# Substitutions in a minibinder against a hemerythrin-like protein

The target was a hemerythrin-like domain-containing protein from Bacteroidota.

Target sequence: MSNSPKPIKRNPALVEFSKDHHFGLLLVWKIRQGLQTGIAPVRISRYVSCCYVADLAHHFADEELYLFPHLAPSDPQRLRAEQDHTKIRSLVADIKQKPDDEVKLTAFANLLDAHIRFEERELFNQLQASMSKEELLKLLKNVPARPHLDDGAWNDIFWVRKEQKQMSHAG

Starting binder sequence: MDFDEWERERIREIRRLAEKNGVDLSKHPDYYRDVLNFARDLYESGEFDEESIFDVMSRLFLGVR

In silico complex, binder last:
Amino acid sequence: MSNSPKPIKRNPALVEFSKDHHFGLLLVWKIRQGLQTGIAPVRISRYVSCCYVADLAHHFADEELYLFPHLAPSDPQRLRAEQDHTKIRSLVADIKQKPDDEVKLTAFANLLDAHIRFEERELFNQLQASMSKEELLKLLKNVPARPHLDDGAWNDIFWVRKEQKQMSHAG
Amino acid sequence: MDFDEWERERIREIRRLAEKNGVDLSKHPDYYRDVLNFARDLYESGEFDEESIFDVMSRLFLGVR
């Protein structure tokens, strides 16, 4: 078997958007940890709603303002990204309205994960190829660096597994 | 560089930061194993740069007490 792919090198103009994506993947991972370990869904849903307001909403708006206009409105990758944003926003609204719904949490995590990977693997590569050097430099100058939710400010750390006491901990 | 080699170098830095910040990395061994598995998945996907993967890893390691 050939080796697995290695990490990519991202154009500097897109690095801040890629940093936003790793916080999205953190959120996906935390949701899945909570669901796998039987955490009450309302605890997970509160965190999802907070992360959406603090991070994802701004990230989607920045992509819609700064990135998507560099592709034609009919571009299939732009259309998919816009559709994903719409579906994710709808799932967040559903999660807020019915925070005990595990099915919606799973759907949100799966869609966000697929969306981020699509953008990194396909959309961002297309953007880098279609944008001029001047456009990329302007993008680099104009993209806001936004703070992300600090996990230290969130009290309910549900993604850390509660472990049974073991002899190593008792000794 | 494969993930195991990359991980060893990055774990040394995380240990230094944990000592500086008073974080006990022995406290949650199963959680840290899960974090490393997640970082491996990101690394081997070929979808992300390694600085971003390290930032994710660091935040998960240092964000628990």

All structures and binding outcomes came from computed models of the complex, and none was measured.

## 1. D30Q

The substitution D30Q changed Asp30 in binder helix 2, which lay against target Arg161 and near the like charge of target Glu163. Entry — D30Q, binder against the target: a predicted regression from the starting design, which remained the template.

The variant could not be placed on the target with confidence. Removing the negative charge was apparently not enough to help, and the longer glutamine may have fitted poorly here.

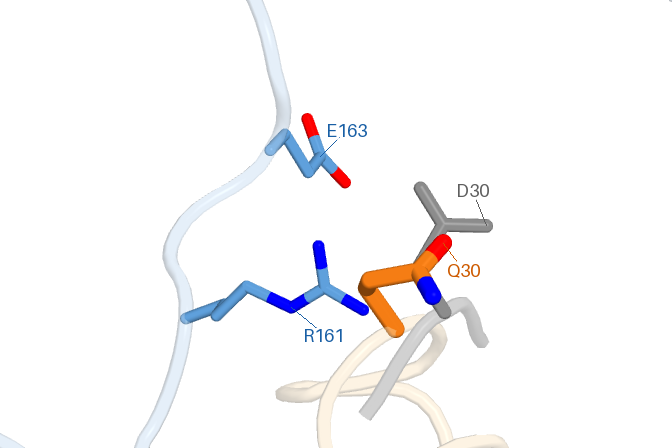
D30Q, with the old side chain in gray, the new one in orange, and target Arg161 and Glu163 in blue. Here and below, any dashes link polar atoms that lie close in one sampled model; the text goes by what most predictions agree on, which may be fewer bonds.

## 2. D49V

Asp49, in the binder loop before helix 3, only grazed target Pro7 and Ile8. Following D49V, predicted binding to the target was reduced, and the template was kept.

No reliable binding arrangement emerged. The faint contacts of Asp49 did not explain the loss, though aspartate often stabilizes turns and helix starts in ways that valine cannot.

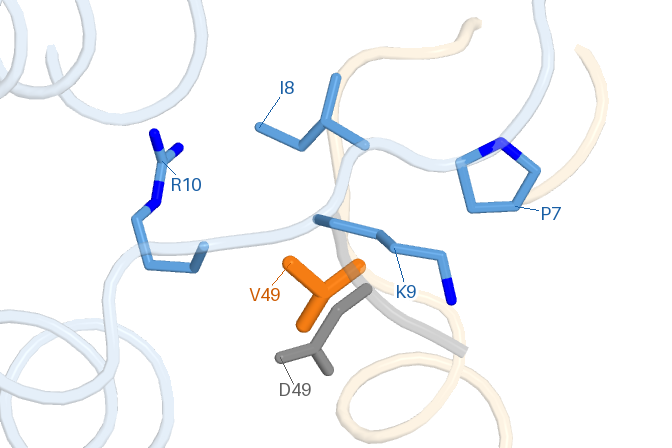
D49V beside target Pro7, Ile8, Lys9 and Arg10.

## 3. F38V

Phe38, in binder helix 2, rested against target Leu25 and Trp29. As for F38V, the binder ended up binding worse in the prediction, so Phe38 stayed.

The modelled complex was uncertain. Valine is hydrophobic but much shorter than phenylalanine, and probably could not cover the same nonpolar patch. It is also less suited to a helix.

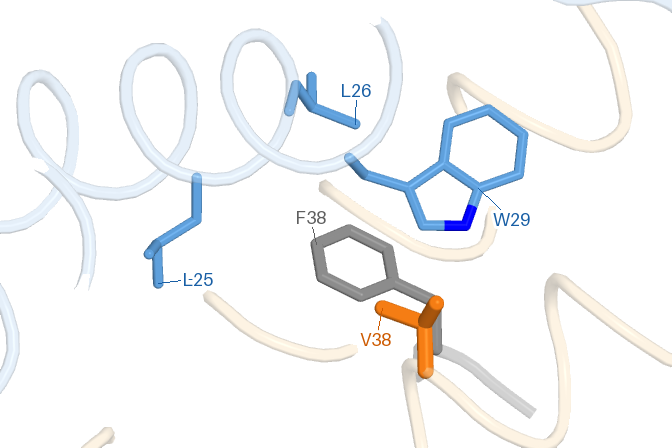
F38V with target Leu25, Leu26 and Trp29.

## 4. E47D

E47D shortened binder loop residue Glu47, which leaned on target Arg117 and Arg121 and formed salt bridges with both. Entry — E47D, binder against the target: a computed improvement. This variant became the template.

Asp47 kept both salt bridges and the packing against Arg117. Elsewhere, binder Ser45 gained a hydrogen bond to target Arg117, and binder Asp34 settled against target Gln33. Binder Tyr43 and Glu50 left target Pro7, and binder Phe48 lost its backbone hydrogen bond with target Ile8. The shorter acid may have seated the loop better against the arginines, outweighing those losses.

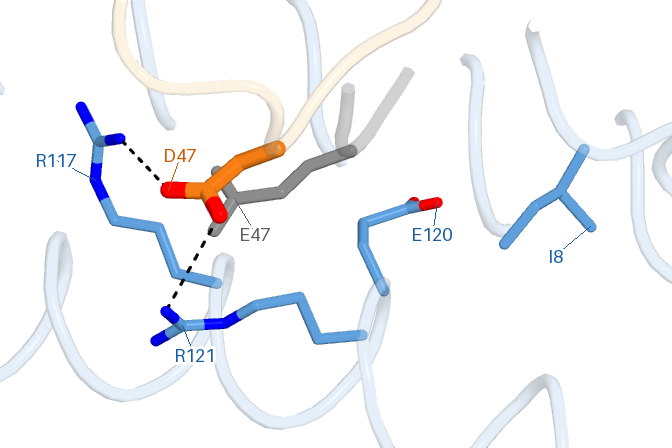
E47D among target Ile8, Arg117, Glu120 and Arg121.

## 5. D47Q

D47Q put a neutral amide in place of binder Asp47, the loop residue paired with target Arg117 and Arg121. Following this substitution, modelled binding was greatly reduced, and Asp47 was retained.

The prediction gave no dependable placement. Glutamine resembles the original glutamate in size but cannot form salt bridges, which suggested that negative charge was the main requirement opposite these arginines.

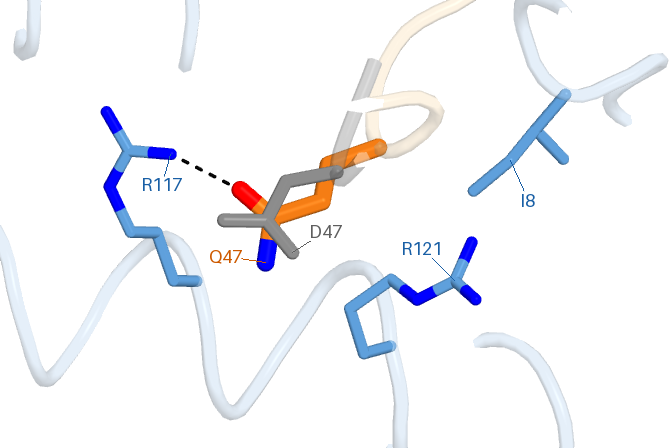
D47Q with target Ile8, Arg117 and Arg121.

## 6. S52K

Ser52, in binder helix 3, sat against target His22 and hydrogen-bonded to it. As for S52K, the binder ended up with far worse predicted binding, and the template was unchanged.

The variant lacked a well-defined position on the target. A long, positively charged lysine probably could neither fit the space used by serine nor reproduce its close hydrogen bond.

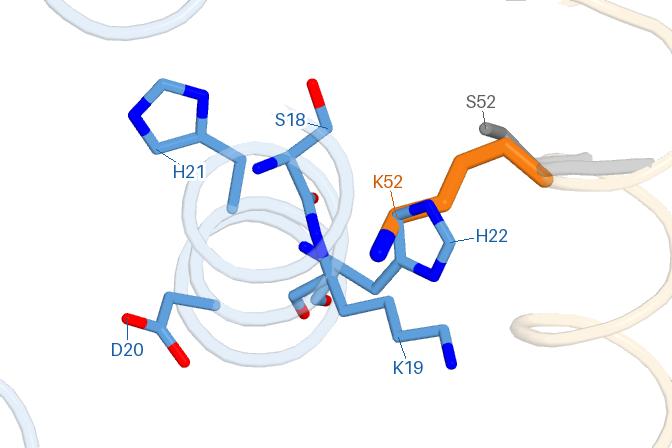
The S52K variant laid onto the earlier design's pose, with target Ser18, Lys19, Asp20, His21 and His22.

## 7. F38W

F38W enlarged the ring of Phe38 in binder helix 2, which in this template contacted target Trp29. Entry — F38W, binder against the target: a modelled regression, not carried forward.

Binder Trp38 reached target Leu25 as well as Trp29, so the contacts alone did not account for the decline. With both valine and tryptophan faring worse, the site seemed to prefer the size and shape of phenylalanine.

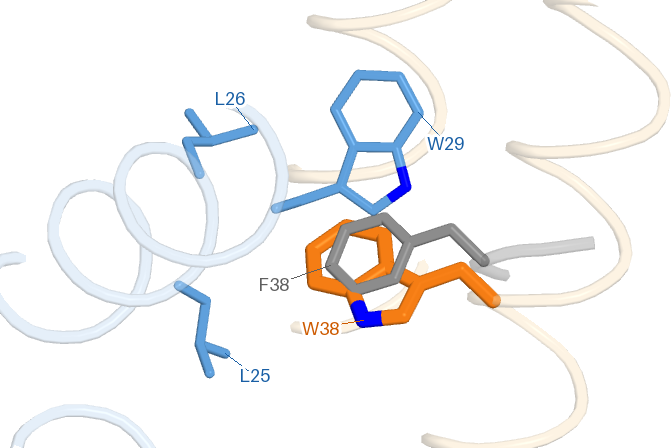
F38W next to target Leu25, Leu26 and Trp29.

## 8. L60I

Leu60, in binder helix 3, nestled against target Leu26 and Trp29. Following L60I, computed binding to the target was sharply reduced, and leucine was kept.

No trustworthy complex was obtained. Isoleucine matches leucine in size but branches closer to the backbone, which may have crowded the helix or spoiled the fit against the target.

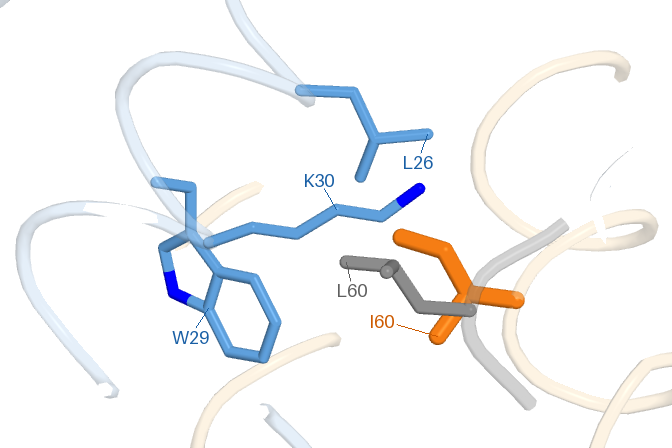
L60I with target Leu26, Trp29 and Lys30.

## 9. L42F

Leu42, in binder helix 2, made only glancing contact with target Arg117. As for L42F, the binder was expected to bind far worse, and the template stood.

The model could not settle on a binding position. So light an original contact offered little explanation, although the bulkier ring might have disturbed the binder's own packing or the nearby loop carrying Asp47.

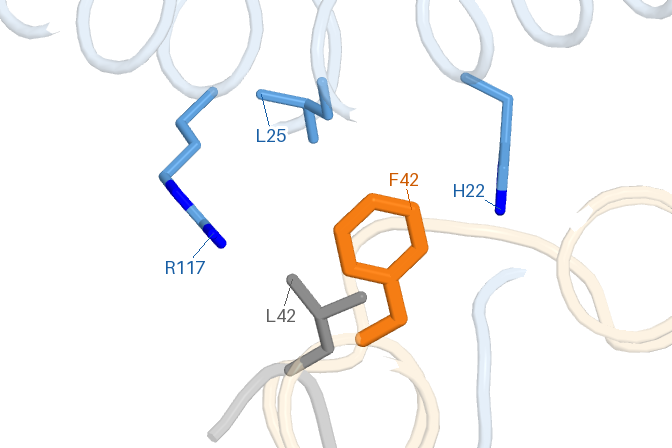
L42F near target His22, Leu25 and Arg117.

## 10. V56M

V56M lengthened Val56 in binder helix 3, where it touched target His22 and Leu26. Entry — V56M, binder against the target: a predicted improvement. The template now carried E47D and V56M.

Met56 preserved those contacts and also reached target Leu25. Its flexible, nonpolar side chain likely filled space along the target helix that valine had left open.

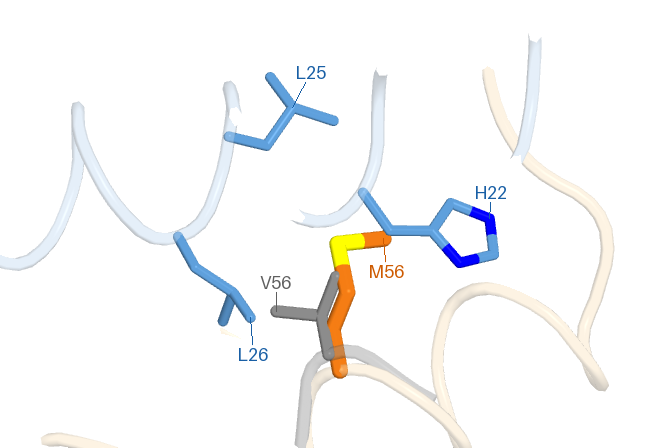
V56M against target His22, Leu25 and Leu26.

## 11. M56H

Met56, in binder helix 3, spanned target His22, Leu25 and Leu26. Following M56H, predicted binding was greatly reduced, so methionine remained.

The variant's placement was unreliable. A rigid, polar imidazole was probably a poor match for the target's leucines. Together with the valine result, this suggested that the position benefited from both reach and hydrophobic character.

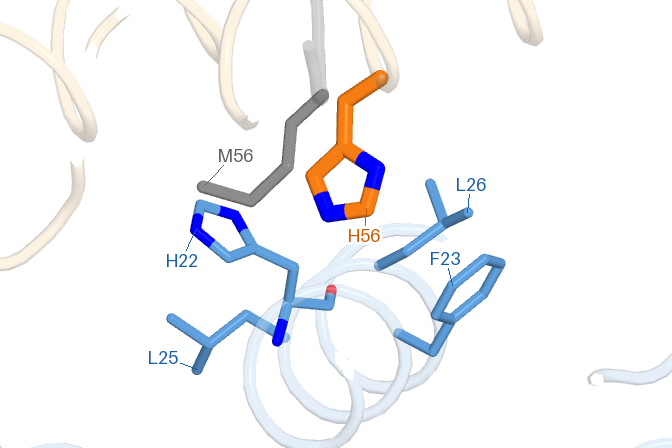
M56H with target His22, Phe23, Leu25 and Leu26.

## 12. D34S

Asp34, in binder helix 2, lay against target Trp29 and Gln33, with a hydrogen bond to Gln33 and a salt bridge to target Arg161. As for D34S, the binder ended up binding about as well as before in the model. The template kept Asp34.

Ser34 only brushed target Trp29 and Gln33, and the hydrogen bond and salt bridge were gone. These may have brought little net benefit, since polar contacts must repay the cost of displacing water.

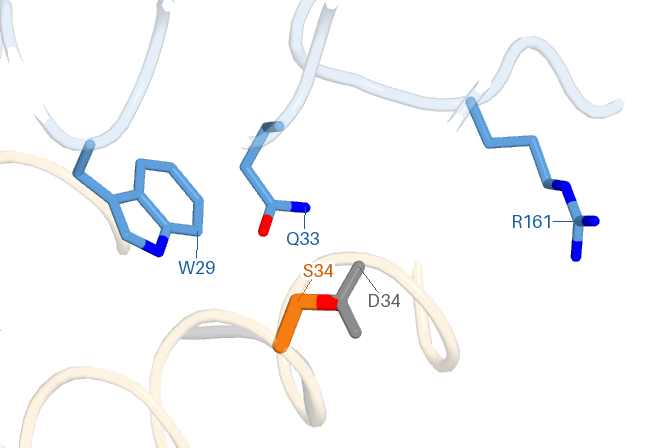
D34S beside target Trp29, Gln33 and Arg161.

## 13. L60Q

L60Q introduced a polar side chain in binder helix 3, where Leu60 met target Leu26 and Trp29. Entry — L60Q, binder against the target: essentially no predicted change from the template, which was retained.

Gln60 still contacted target Leu26 but no longer packed against Trp29, and the binder shifted. Binder Phe38 picked up target Leu25 and Leu26, and binder Tyr43 met target Pro7. Meanwhile, binder Asp34 lost its hydrogen bond and packing with target Gln33, and binder Asp47 lost its salt bridge to target Arg117. The gains and losses apparently balanced. Glutamine, like leucine, is unbranched next to the backbone, which may explain why it was tolerated when isoleucine was not.

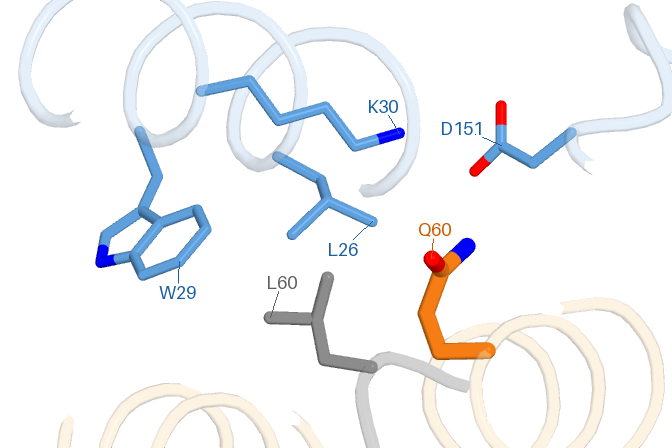
L60Q with target Leu26, Trp29, Lys30 and Asp151.

## 14. D34N

D34N neutralized Asp34 in binder helix 2, which touched target Trp29, hydrogen-bonded to target Gln33 and paired with target Arg161. Following this substitution, computed binding was reduced, and the variant was set aside.

Asn34 made only marginal contact with target Trp29 and Gln33. Serine had given up the same interactions without a clear penalty, so the missing salt bridge could not by itself explain the result. Perhaps the larger amide was harder to accommodate without a bonding partner.

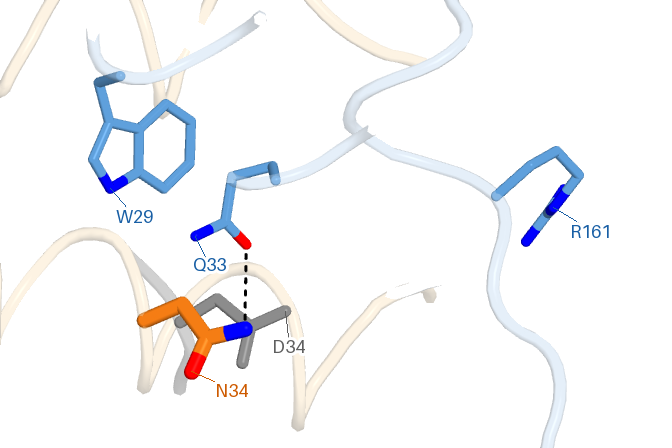
D34N near target Trp29, Gln33 and Arg161.

## 15. L60I

L60I was applied this time to the template containing Met56, in which Leu60 of binder helix 3 still rested on target Leu26 and Trp29. As for this variant, the binder ended up with far worse modelled binding, and Leu60 stayed.

Again no convincing arrangement emerged. Methionine one helical turn away did not rescue the substitution, supporting the inference that branching beside the backbone was unsuitable here.

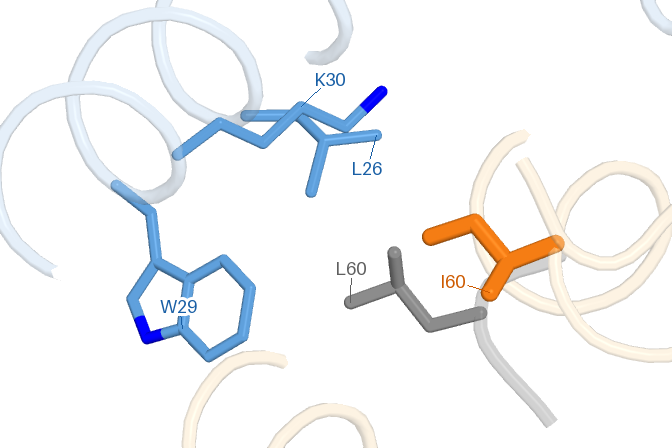
L60I alongside target Leu26, Trp29 and Lys30.

## 16. D30S

D30S placed a small hydroxyl side chain in binder helix 2, where Asp30 lay against target Arg161. Entry — D30S, binder against the target: a large predicted improvement. The variant became the template.

Ser30 exchanged the Arg161 contact for hydrogen bonding with target Glu163, including through the backbone, and binder Tyr43 gained contact with target Ser4. Glutamine had also removed the charge, on the starting template, yet fared worse. The benefit therefore probably depended on a short, neutral hydrogen-bond donor that let the target's glutamate approach.

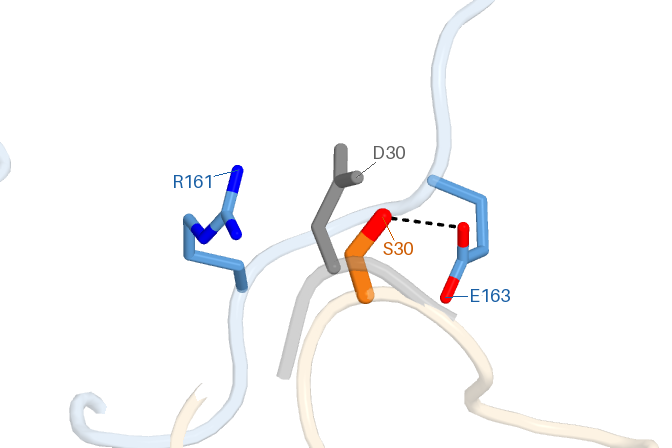
D30S with target Arg161 and Glu163.

## The resulting design

The best design overall combined D30S, E47D and V56M. Its predicted binding was far better than that of the starting design, and its interface was modelled with confidence.

Final binder sequence: MDFDEWERERIREIRRLAEKNGVDLSKHPSYYRDVLNFARDLYESGDFDEESIFDMMSRLFLGVR

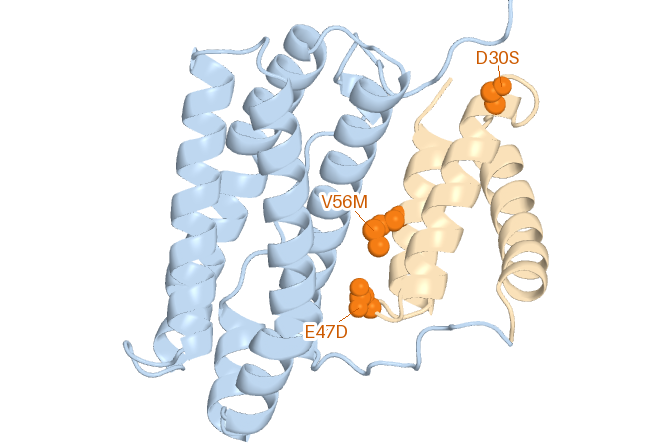
The whole final complex, with the target in pale blue, the binder in pale orange and the side chains that differ from the start as orange spheres.

## What the predictions favored

The predictions favored closely fitted nonpolar side chains over target Leu25, Leu26 and Trp29. On the binder, this meant phenylalanine at 38, methionine at 56 and leucine at 60, where glutamine was also tolerated. Binder Tyr31 and Phe48 added aromatic packing, and binder His28, Arg59 and Val64 extended the contact surface, though none of these was varied.

Around that patch, the favored binder had an acid at 47, preferably aspartate, facing target Arg117 and Arg121. It also had small hydrogen-bonding residues, with Ser30 at target Glu163 and Ser52 joining binder Asp55 at target His22. Binder position 34 accepted aspartate or serine, despite their different contacts.

The largest predicted penalties, and so the binder changes most worth avoiding, came from a neutral amide at 47, a long cation at 52, a polar ring at 56, isoleucine at 60 and phenylalanine at 42. The models also disfavored glutamine at 30, asparagine at 34, valine at 49, and either valine or tryptophan at 38.